The binder covered a mostly helical patch on a helix-turn-helix transcriptional regulator from Actinomycetota, a surface where exposed nonpolar side chains lay beside polar and positively charged ones. All structures and binding outcomes described here came from structure prediction, and none was measured.

The target sequence, possibly one domain of the protein, was: MAIAEPIACCAPLDQPGLSTEEAVATAELFKALGDPARVRIVNCLATTGEPVCICELNGPLGLAQPTVSHHMKRLVDVGLVEREQRGKWAFFSLKRDAVEKLAYVADLKGACC

The starting binder was: PIEEIERLAWLYYEADWDGDEEAQERLFEELYRLASESVRRRVRRLAEEQEDMDLSDAVFALYELSKEEEAEAQ

The two are predicted to dock like this:
């Protein structure tokens, strides 16, 4: 599922930088971040720098394990988080390419012209 | 009680990760029966309002609303 490339600077309005498919895919990623718990989970994953299991997130987030698992599943399904089975335990980490593409789309501080 | 609802919700999500549809359905049914009628009514209303609400969403709602109800009873 493709993440849109950053919008080209000064593009004419009748030549949009995103296809409909790219806009839909990008919207799904932003919808996944439209929940405070999922934002907090993504922040924890970004700042820890290592894969974590769900049990390590309950305390820091103040959320029960089923709550974290529900939100994590949504993040994995949309492609922001990668799940890796390590024996009996599943570990989760950010998919850097997806996060980077979201950052490119959201980067408005370098507004065109 | 809320402890058993939490345990069933946890088991539901383990089954969900494993793709075990039979376990998912069984665990949902147990959760639904154990939840209060007030919680069940609220979850049914959510399902009517959100046409794309799947089983995982319903389990989440059953658990979260049951926790809210328990907290209010204190």
């Amino acid at each position: 599922m493709a993440i849109a490339e950053p919008i080209a600077c000064c593009a004419p309005l009748d030549q949009p930088g995103l296809s409909t498919e790219e806009a839909v895919a990008t919207a799904e990623l932003f919808k996944a971040l439209g929940d405070p718990a999922r934002v907090r989970i993504v922040n924890c994953l970004a700042t820890t720098g290592e894969p974590v299991c769900i049990c390590e997130l309950n305390g820091p987030l103040g959320l029960a394990q089923p709550t974290v698992s529900h939100h994590m599943k949504r993040l994995v399904d949309v492609g922001l988080v990668e799940r890796e089975q390590r024996g009996k335990w599943a570990f989760f980490s950010l998919k850097r390419d997806a996060v980077e593409k979201l950052a490119y789309v959201a980067d408005l501080k370098g507004a065109c012209c | 009680p809320i402890e058993e609802i939490e345990r069933l919700a946890w088991l539901y999500y383990e089954a969900d990760w494993d793709g075990d549809e039979e376990a998912q359905e069984r665990l949902f049914e147990e959760l639904y029966r154990l939840a209060s009628e007030s919680v069940r009514r609220r979850v049914r209303r959510l399902a009517e309002e959100q046409e794309d609400m799947d089983l995982s969403d319903a389990v989440f709602a059953l658990y979260e609303l049951s926790k809210e109800e328990e907290a209010e009873a204190q």

The patch ran from the target's loop residue Ala64 along a helix spanning Gln65 to Asp77, with Arg83 and Phe92 on nearby strands. The binder met it with its first and fourth helices and a loop residue, Asp54. Each variant was made from the best design so far, the working design, and compared with it.

The first variant was Trp17→Phe + Phe60→Leu. In the binder's first helix, Trp17 had hydrogen-bonded to the target's Ser69 and lain against Met72, Lys73, Val76, Arg83 and Phe92; in the fourth, Phe60 had touched the target's Thr67 and His70. The predictions suggested that the pair made the binder more potent, and it became the working design. Both smaller side chains kept their nonpolar contacts, and binder Asp16 now reached the target's Lys73. The lost bond to Ser69 therefore seemed dispensable, although neither swap could be credited alone.

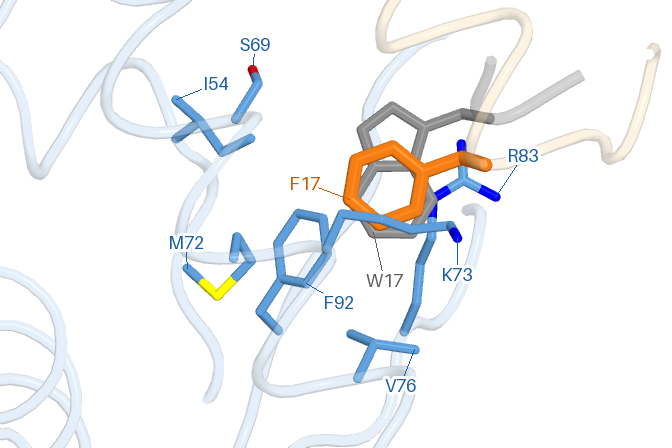
Trp17→Phe beside the target's Ser69, Met72, Val76 and Phe92, with the old side chain in gray, the new one in orange and target residues in blue. These views use one predicted model apiece and draw its polar contacts as dashes; the discussion ignores those that don't recur across predictions.

Next came Tyr13→Phe + Phe17→Tyr + Asp18→Thr + Glu64→Asp. On the target, Tyr13 had contacted Pro66, Ser69 and His70, hydrogen-bonding to the last; Phe17 had occupied the site around Met72; Asp18 had grazed Arg83; and Glu64 had hydrogen-bonded to Thr67. Following these swaps, predicted binding was far worse, and they were dropped. No reliable binding arrangement emerged, so the cause could not be traced.

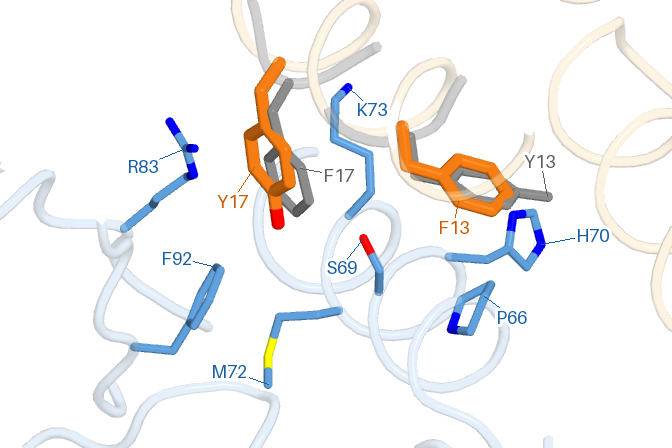
Phe17→Tyr and Tyr13→Phe with the target's Pro66, His70, Met72 and Phe92.

Ser56→Glu replaced a fourth-helix serine that had hydrogen-bonded to the target's His70. For modelled binding, the swap was harmful, and the serine stayed. Glu56 formed salt bridges with the target's Lys73 and Arg74, while binder Asp57 bonded to His70. However, the new carboxylate also lay near the target's Asp77, and in this setting repulsion may have outweighed the gains.

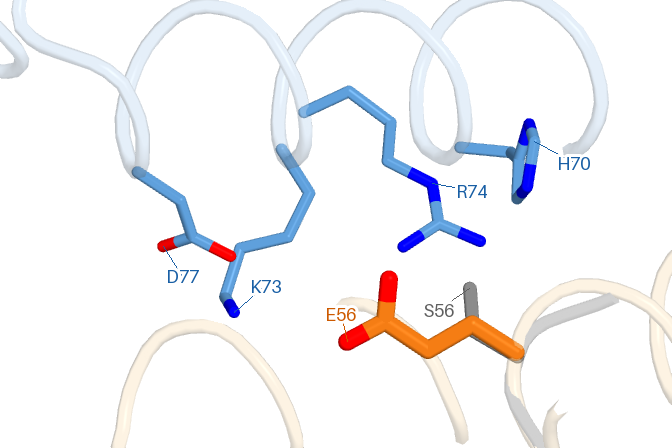
Ser56→Glu with the target's His70, Lys73, Arg74 and Asp77.

Trp10→Asn changed a first-helix residue that by then only brushed the target's Gln65 and Pro66. The computed verdict was a large improvement, and the swap was carried forward. Asn10 settled against Pro66, and binder Asp18 gained a salt bridge to the target's Arg83. Removing a bulky, poorly engaged ring may have let the whole helix seat better.

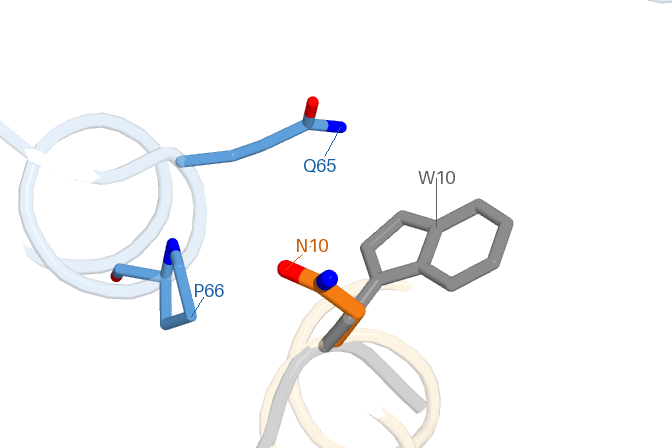
Trp10→Asn with the target's Gln65 and Pro66.

Tyr63→Phe removed the hydroxyl from a fourth-helix ring resting on the target's Ala64 and Pro66. This was predicted to make the binder more potent, and it joined the working design. Phe63 kept the same partners. The contacts did not explain the gain, though a hydroxyl may have been of little use beside two nonpolar residues.

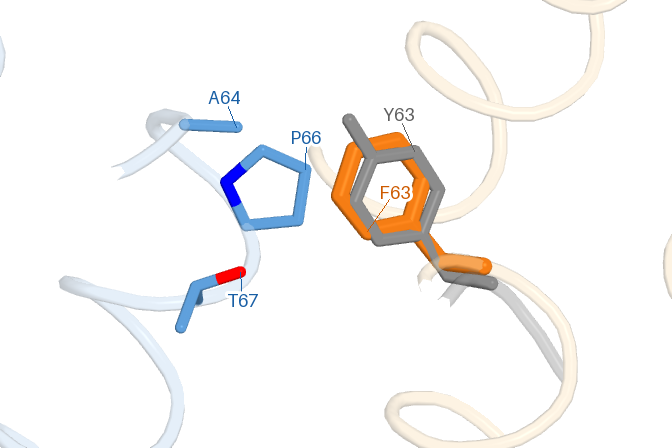
Tyr63→Phe with the target's Ala64, Pro66 and Thr67.

In Asn10→Asp + Phe17→Tyr + Asp54→Asn + Glu64→Met, the original residues had engaged, respectively, the target's Gln65 and Pro66, the Met72 site, Arg74 through a salt bridge, and Thr67 through a hydrogen bond. After these swaps, the target was expected to be bound far worse, and none was kept. The complex could not be modelled with confidence. Both variants carrying Tyr17 had now fared badly, but both had also altered Glu64, among other residues.

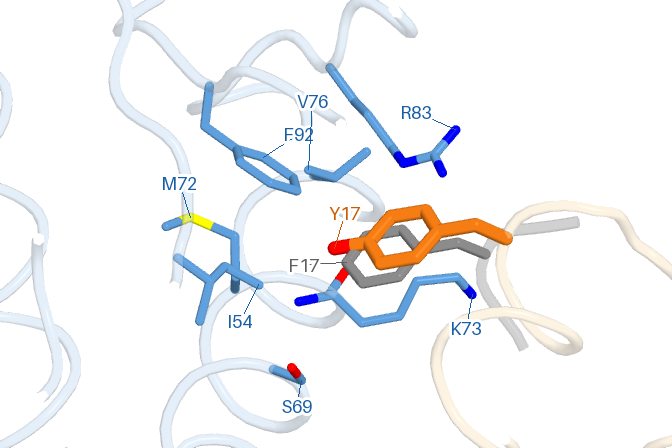
Phe17→Tyr with the target's Met72, Lys73, Val76, Arg83 and Phe92.

Asn10→Tyr + Asp57→His altered the asparagine beside the target's Gln65 and Pro66 and a fourth-helix aspartate paired with its Arg74. The combination was very harmful to predicted binding and was set aside. Tyr10 touched Gln65 but not Pro66, while His57 lay against His70 and offered Arg74 only a hydrogen bond. Renewed bulk at position 10, the lost charge pair, or both could have been responsible.

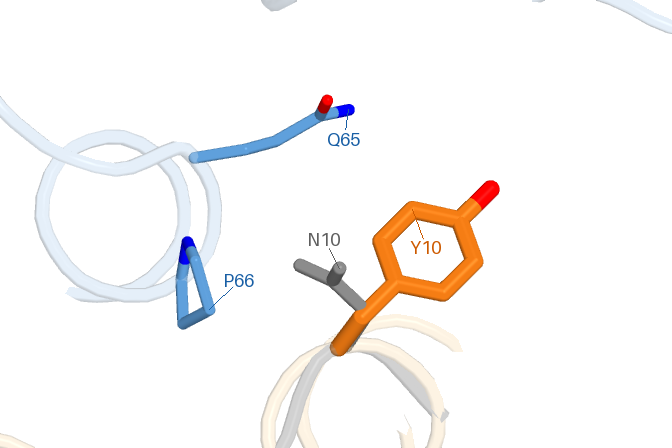
Asn10→Tyr with the target's Gln65 and Pro66.

Phe63→Leu put a branched side chain in place of the ring covering the target's Ala64 and Pro66. In the model, binding worsened sharply, so phenylalanine remained. Leu63 reached only Pro66. Farther away, binder Phe17 lost the target's Val76, and binder Asp18 lost its salt bridge to Arg83. A broad ring here appeared to help position the entire binder.

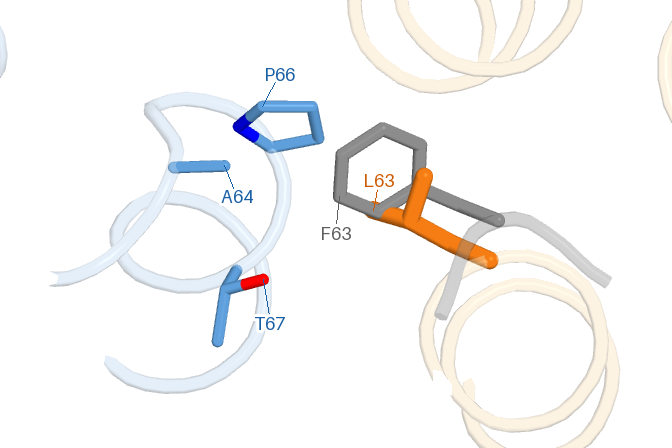
Phe63→Leu with the target's Ala64, Pro66 and Thr67.

Ala9→Ser + Asp18→Glu + Leu60→Tyr + Glu64→Gln changed residues that had met the target at Pro66, at Arg83, at Thr67 and His70, and at Thr67, respectively. The set was predicted to render the binder less potent and was not retained. Ser9 and Gln64 preserved the earlier contacts, but Glu18 found no stable partner, and Tyr60 exchanged Thr67 for the target's His71. The missing salt bridge and the shifted contact at position 60 were both plausible causes.

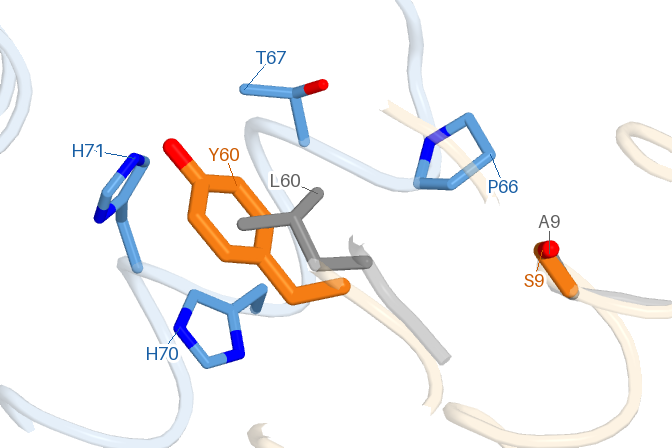
Leu60→Tyr and Ala9→Ser with the target's Pro66, Thr67, His70 and His71.

The next variant was Glu6→Leu + Asp16→His + Phe63→His + Glu64→Met. Glu6 had rested on the target's Pro66, Asp16 had formed a salt bridge with Lys73, Phe63 had covered Ala64 and Pro66, and Glu64 had bonded to Thr67. Following the change, computed binding was much weaker, and the working design stood. The binder's placement was too uncertain to assign contacts. A smaller, polar ring at position 63 was one suspect among several.

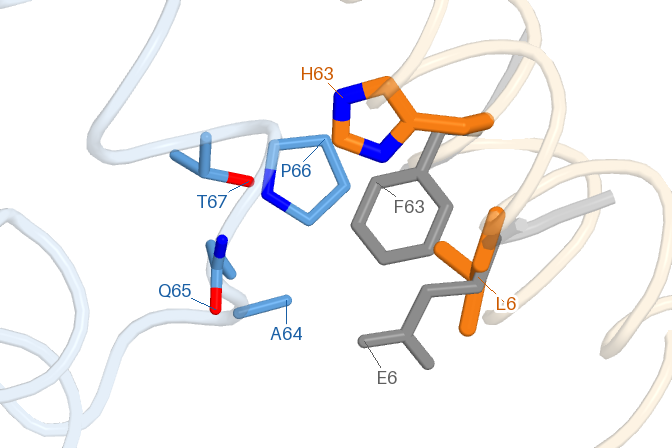
Phe63→His and Glu6→Leu with the target's Ala64, Gln65, Pro66 and Thr67.

Asp16→Ala + Arg44→Ala + Ser56→Glu + Glu72→Ala combined swaps at and away from the interface. Asp16 had paired with the target's Lys73 and Ser56 had bonded to His70, whereas the binder's Arg44 and Glu72 had no lasting target contact. For predicted binding, the set was beneficial, and all four were carried forward. Ala16 scarcely reached Lys73, Glu56 formed salt bridges with Lys73 and Arg74 while still lying near Asp77, and binder Asp57 bonded to His70. Since Glu56 alone had been unfavorable, removing Asp16 may have relieved competition for Lys73. The two other alanines, or the swaps adopted in between, could also have mattered.

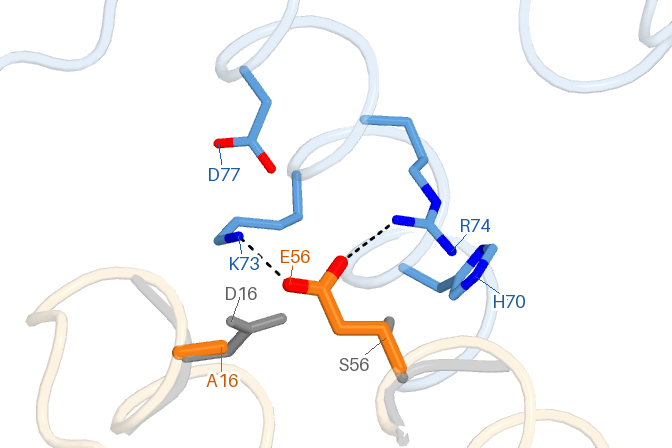
Ser56→Glu and Asp16→Ala with the target's His70, Lys73, Arg74 and Asp77.

Asp54→Asn neutralized the binder loop residue that had formed a salt bridge with the target's Arg74. Modelled binding held about steady, and the swap was not adopted. Asn54 made no consistent contact, and binder Glu56 also lost its bridge to Arg74. The remaining pairing with binder Asp57 may have sufficed.

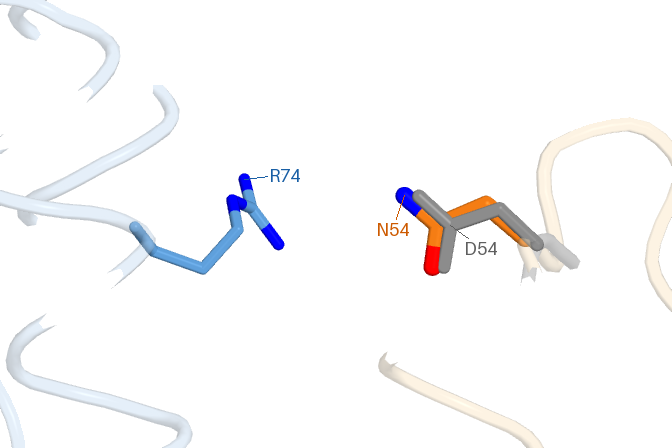
Asp54→Asn with the target's Arg74.

Phe63→Trp enlarged the ring lying over the target's Ala64 and Pro66. The prediction left the binder about equally potent, so Phe63 stayed. Trp63 retained both contacts and added a hydrogen bond to the target's Thr67, while binder Tyr13 replaced Asp57 in bonding to His70. The site evidently had room for a larger ring, but the extra bond brought no clear advantage.

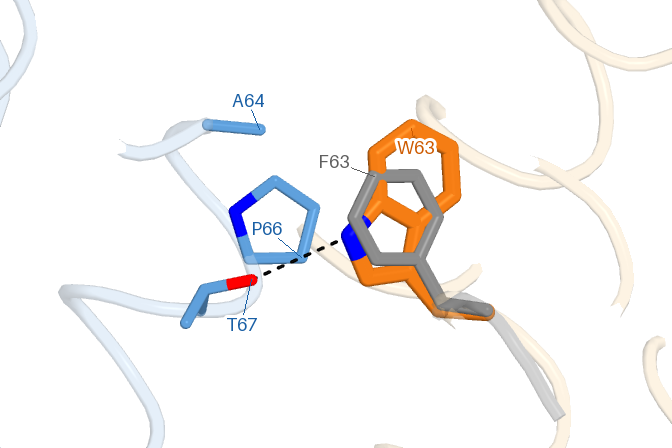
Phe63→Trp with the target's Ala64, Pro66 and Thr67.

Tyr13→Arg replaced the first-helix ring that spanned the target's Pro66, Ser69 and His70. With this swap, the target was predicted to be bound far worse, and tyrosine was retained. No dependable complex was obtained. A flexible, positive side chain probably made a poor substitute for a flat ring, particularly on a helix already bearing lysine and arginine.

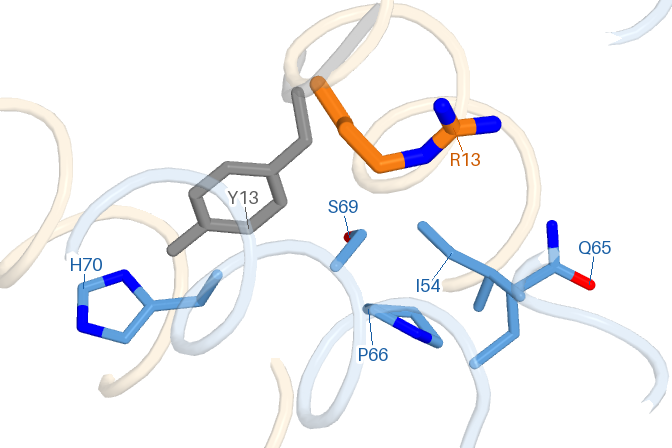
Tyr13→Arg with the target's Pro66, Ser69 and His70.

Lys67→Met changed a fourth-helix residue that had only skimmed the target's Ala64. For computed binding, it was essentially inconsequential, and it was left out. Met67 lay more fully against Ala64, but this small contact at the edge of the interface apparently added little.

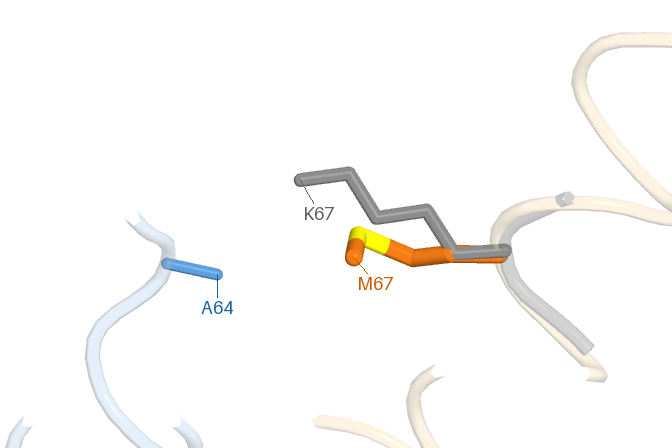
Lys67→Met with the target's Ala64.

Asp54→Glu + Phe63→Ile lengthened the loop residue paired with the target's Arg74 and replaced the ring on its Ala64 and Pro66. The predicted verdict was a steep decline, and both swaps were discarded. Glu54 hardly reached Arg74, and Ile63 touched only Pro66. Binder Tyr13 gained a bond to the target's His70, but Asp57 lost its own, Glu56 no longer lay against Lys73, and Glu64 lost its bond to Thr67. Given the earlier results with Asn54 and Leu63, the missing ring was the likelier cause.

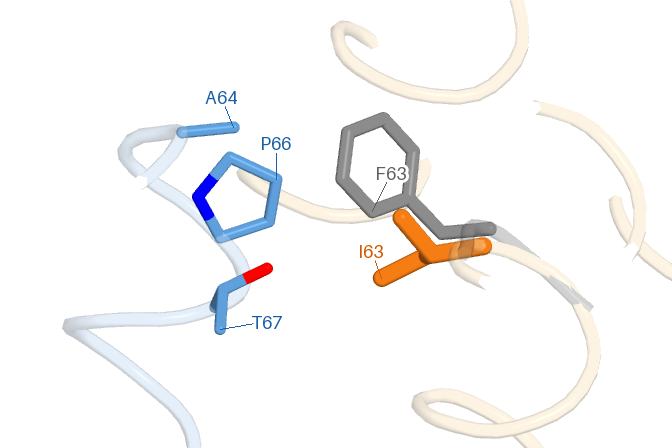
Phe63→Ile with the target's Ala64, Pro66 and Thr67.

Phe17→Leu altered the residue nestled among the target's Ile54, Met72, Lys73, Val76, Arg83 and Phe92. The model suggested a less potent binder, and phenylalanine was kept. Leu17 lost Ile54 and Met72, although binder Ala16 drew closer to Lys73. Leucine was probably too short to fill the site.

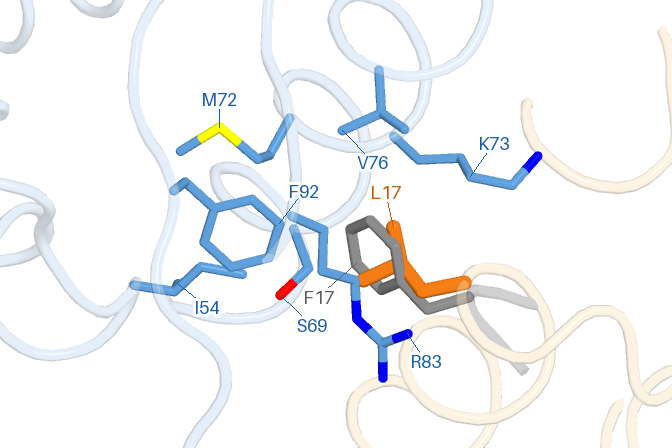
Phe17→Leu with the target's Ile54, Met72, Val76 and Phe92.

The best design overall thus carried Trp10→Asn + Asp16→Ala + Trp17→Phe + Arg44→Ala + Ser56→Glu + Phe60→Leu + Tyr63→Phe + Glu72→Ala. It had a confidently modelled interface and was predicted to bind far better than the starting binder.

Its sequence was: PIEEIERLANLYYEAAFDGDEEAQERLFEELYRLASESVRRRVARLAEEQEDMDLEDAVLALFELSKEEEAAAQ

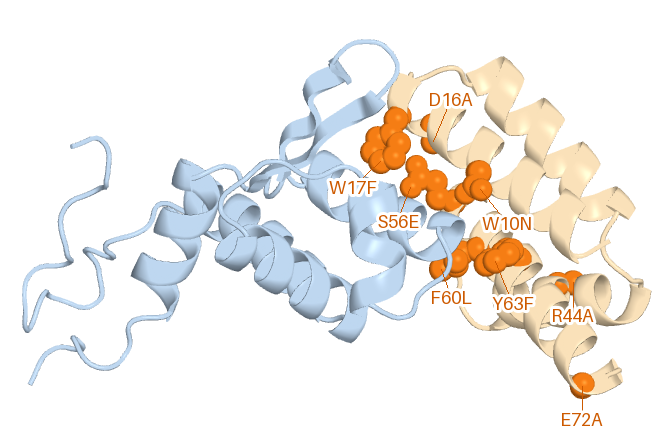
The whole final complex, with the target in pale blue, the binder in pale orange and the side chains that differ from the start as orange spheres.

Taken together, the predictions favored three aromatic anchors on the binder: Phe17 in the target's site around Met72, Val76 and Phe92; Tyr13 across Pro66, Ser69 and His70; and phenylalanine or tryptophan at position 63 over Ala64 and Pro66. Around these, they favored a compact asparagine over tryptophan at position 10, and accommodated leucine at position 60. Acidic residues suited the target's basic side chains, with Asp18 facing Arg83 and Asp57 facing Arg74, although the charge on Asp54 was dispensable and Glu56 was favored only in a design that also lacked Asp16. The clearest things to avoid were leucine at positions 17 or 63 and arginine at position 13. Tyrosine at positions 10 or 17, isoleucine or histidine at 63, and replacement of Glu64 also warranted caution, but appeared only alongside other swaps.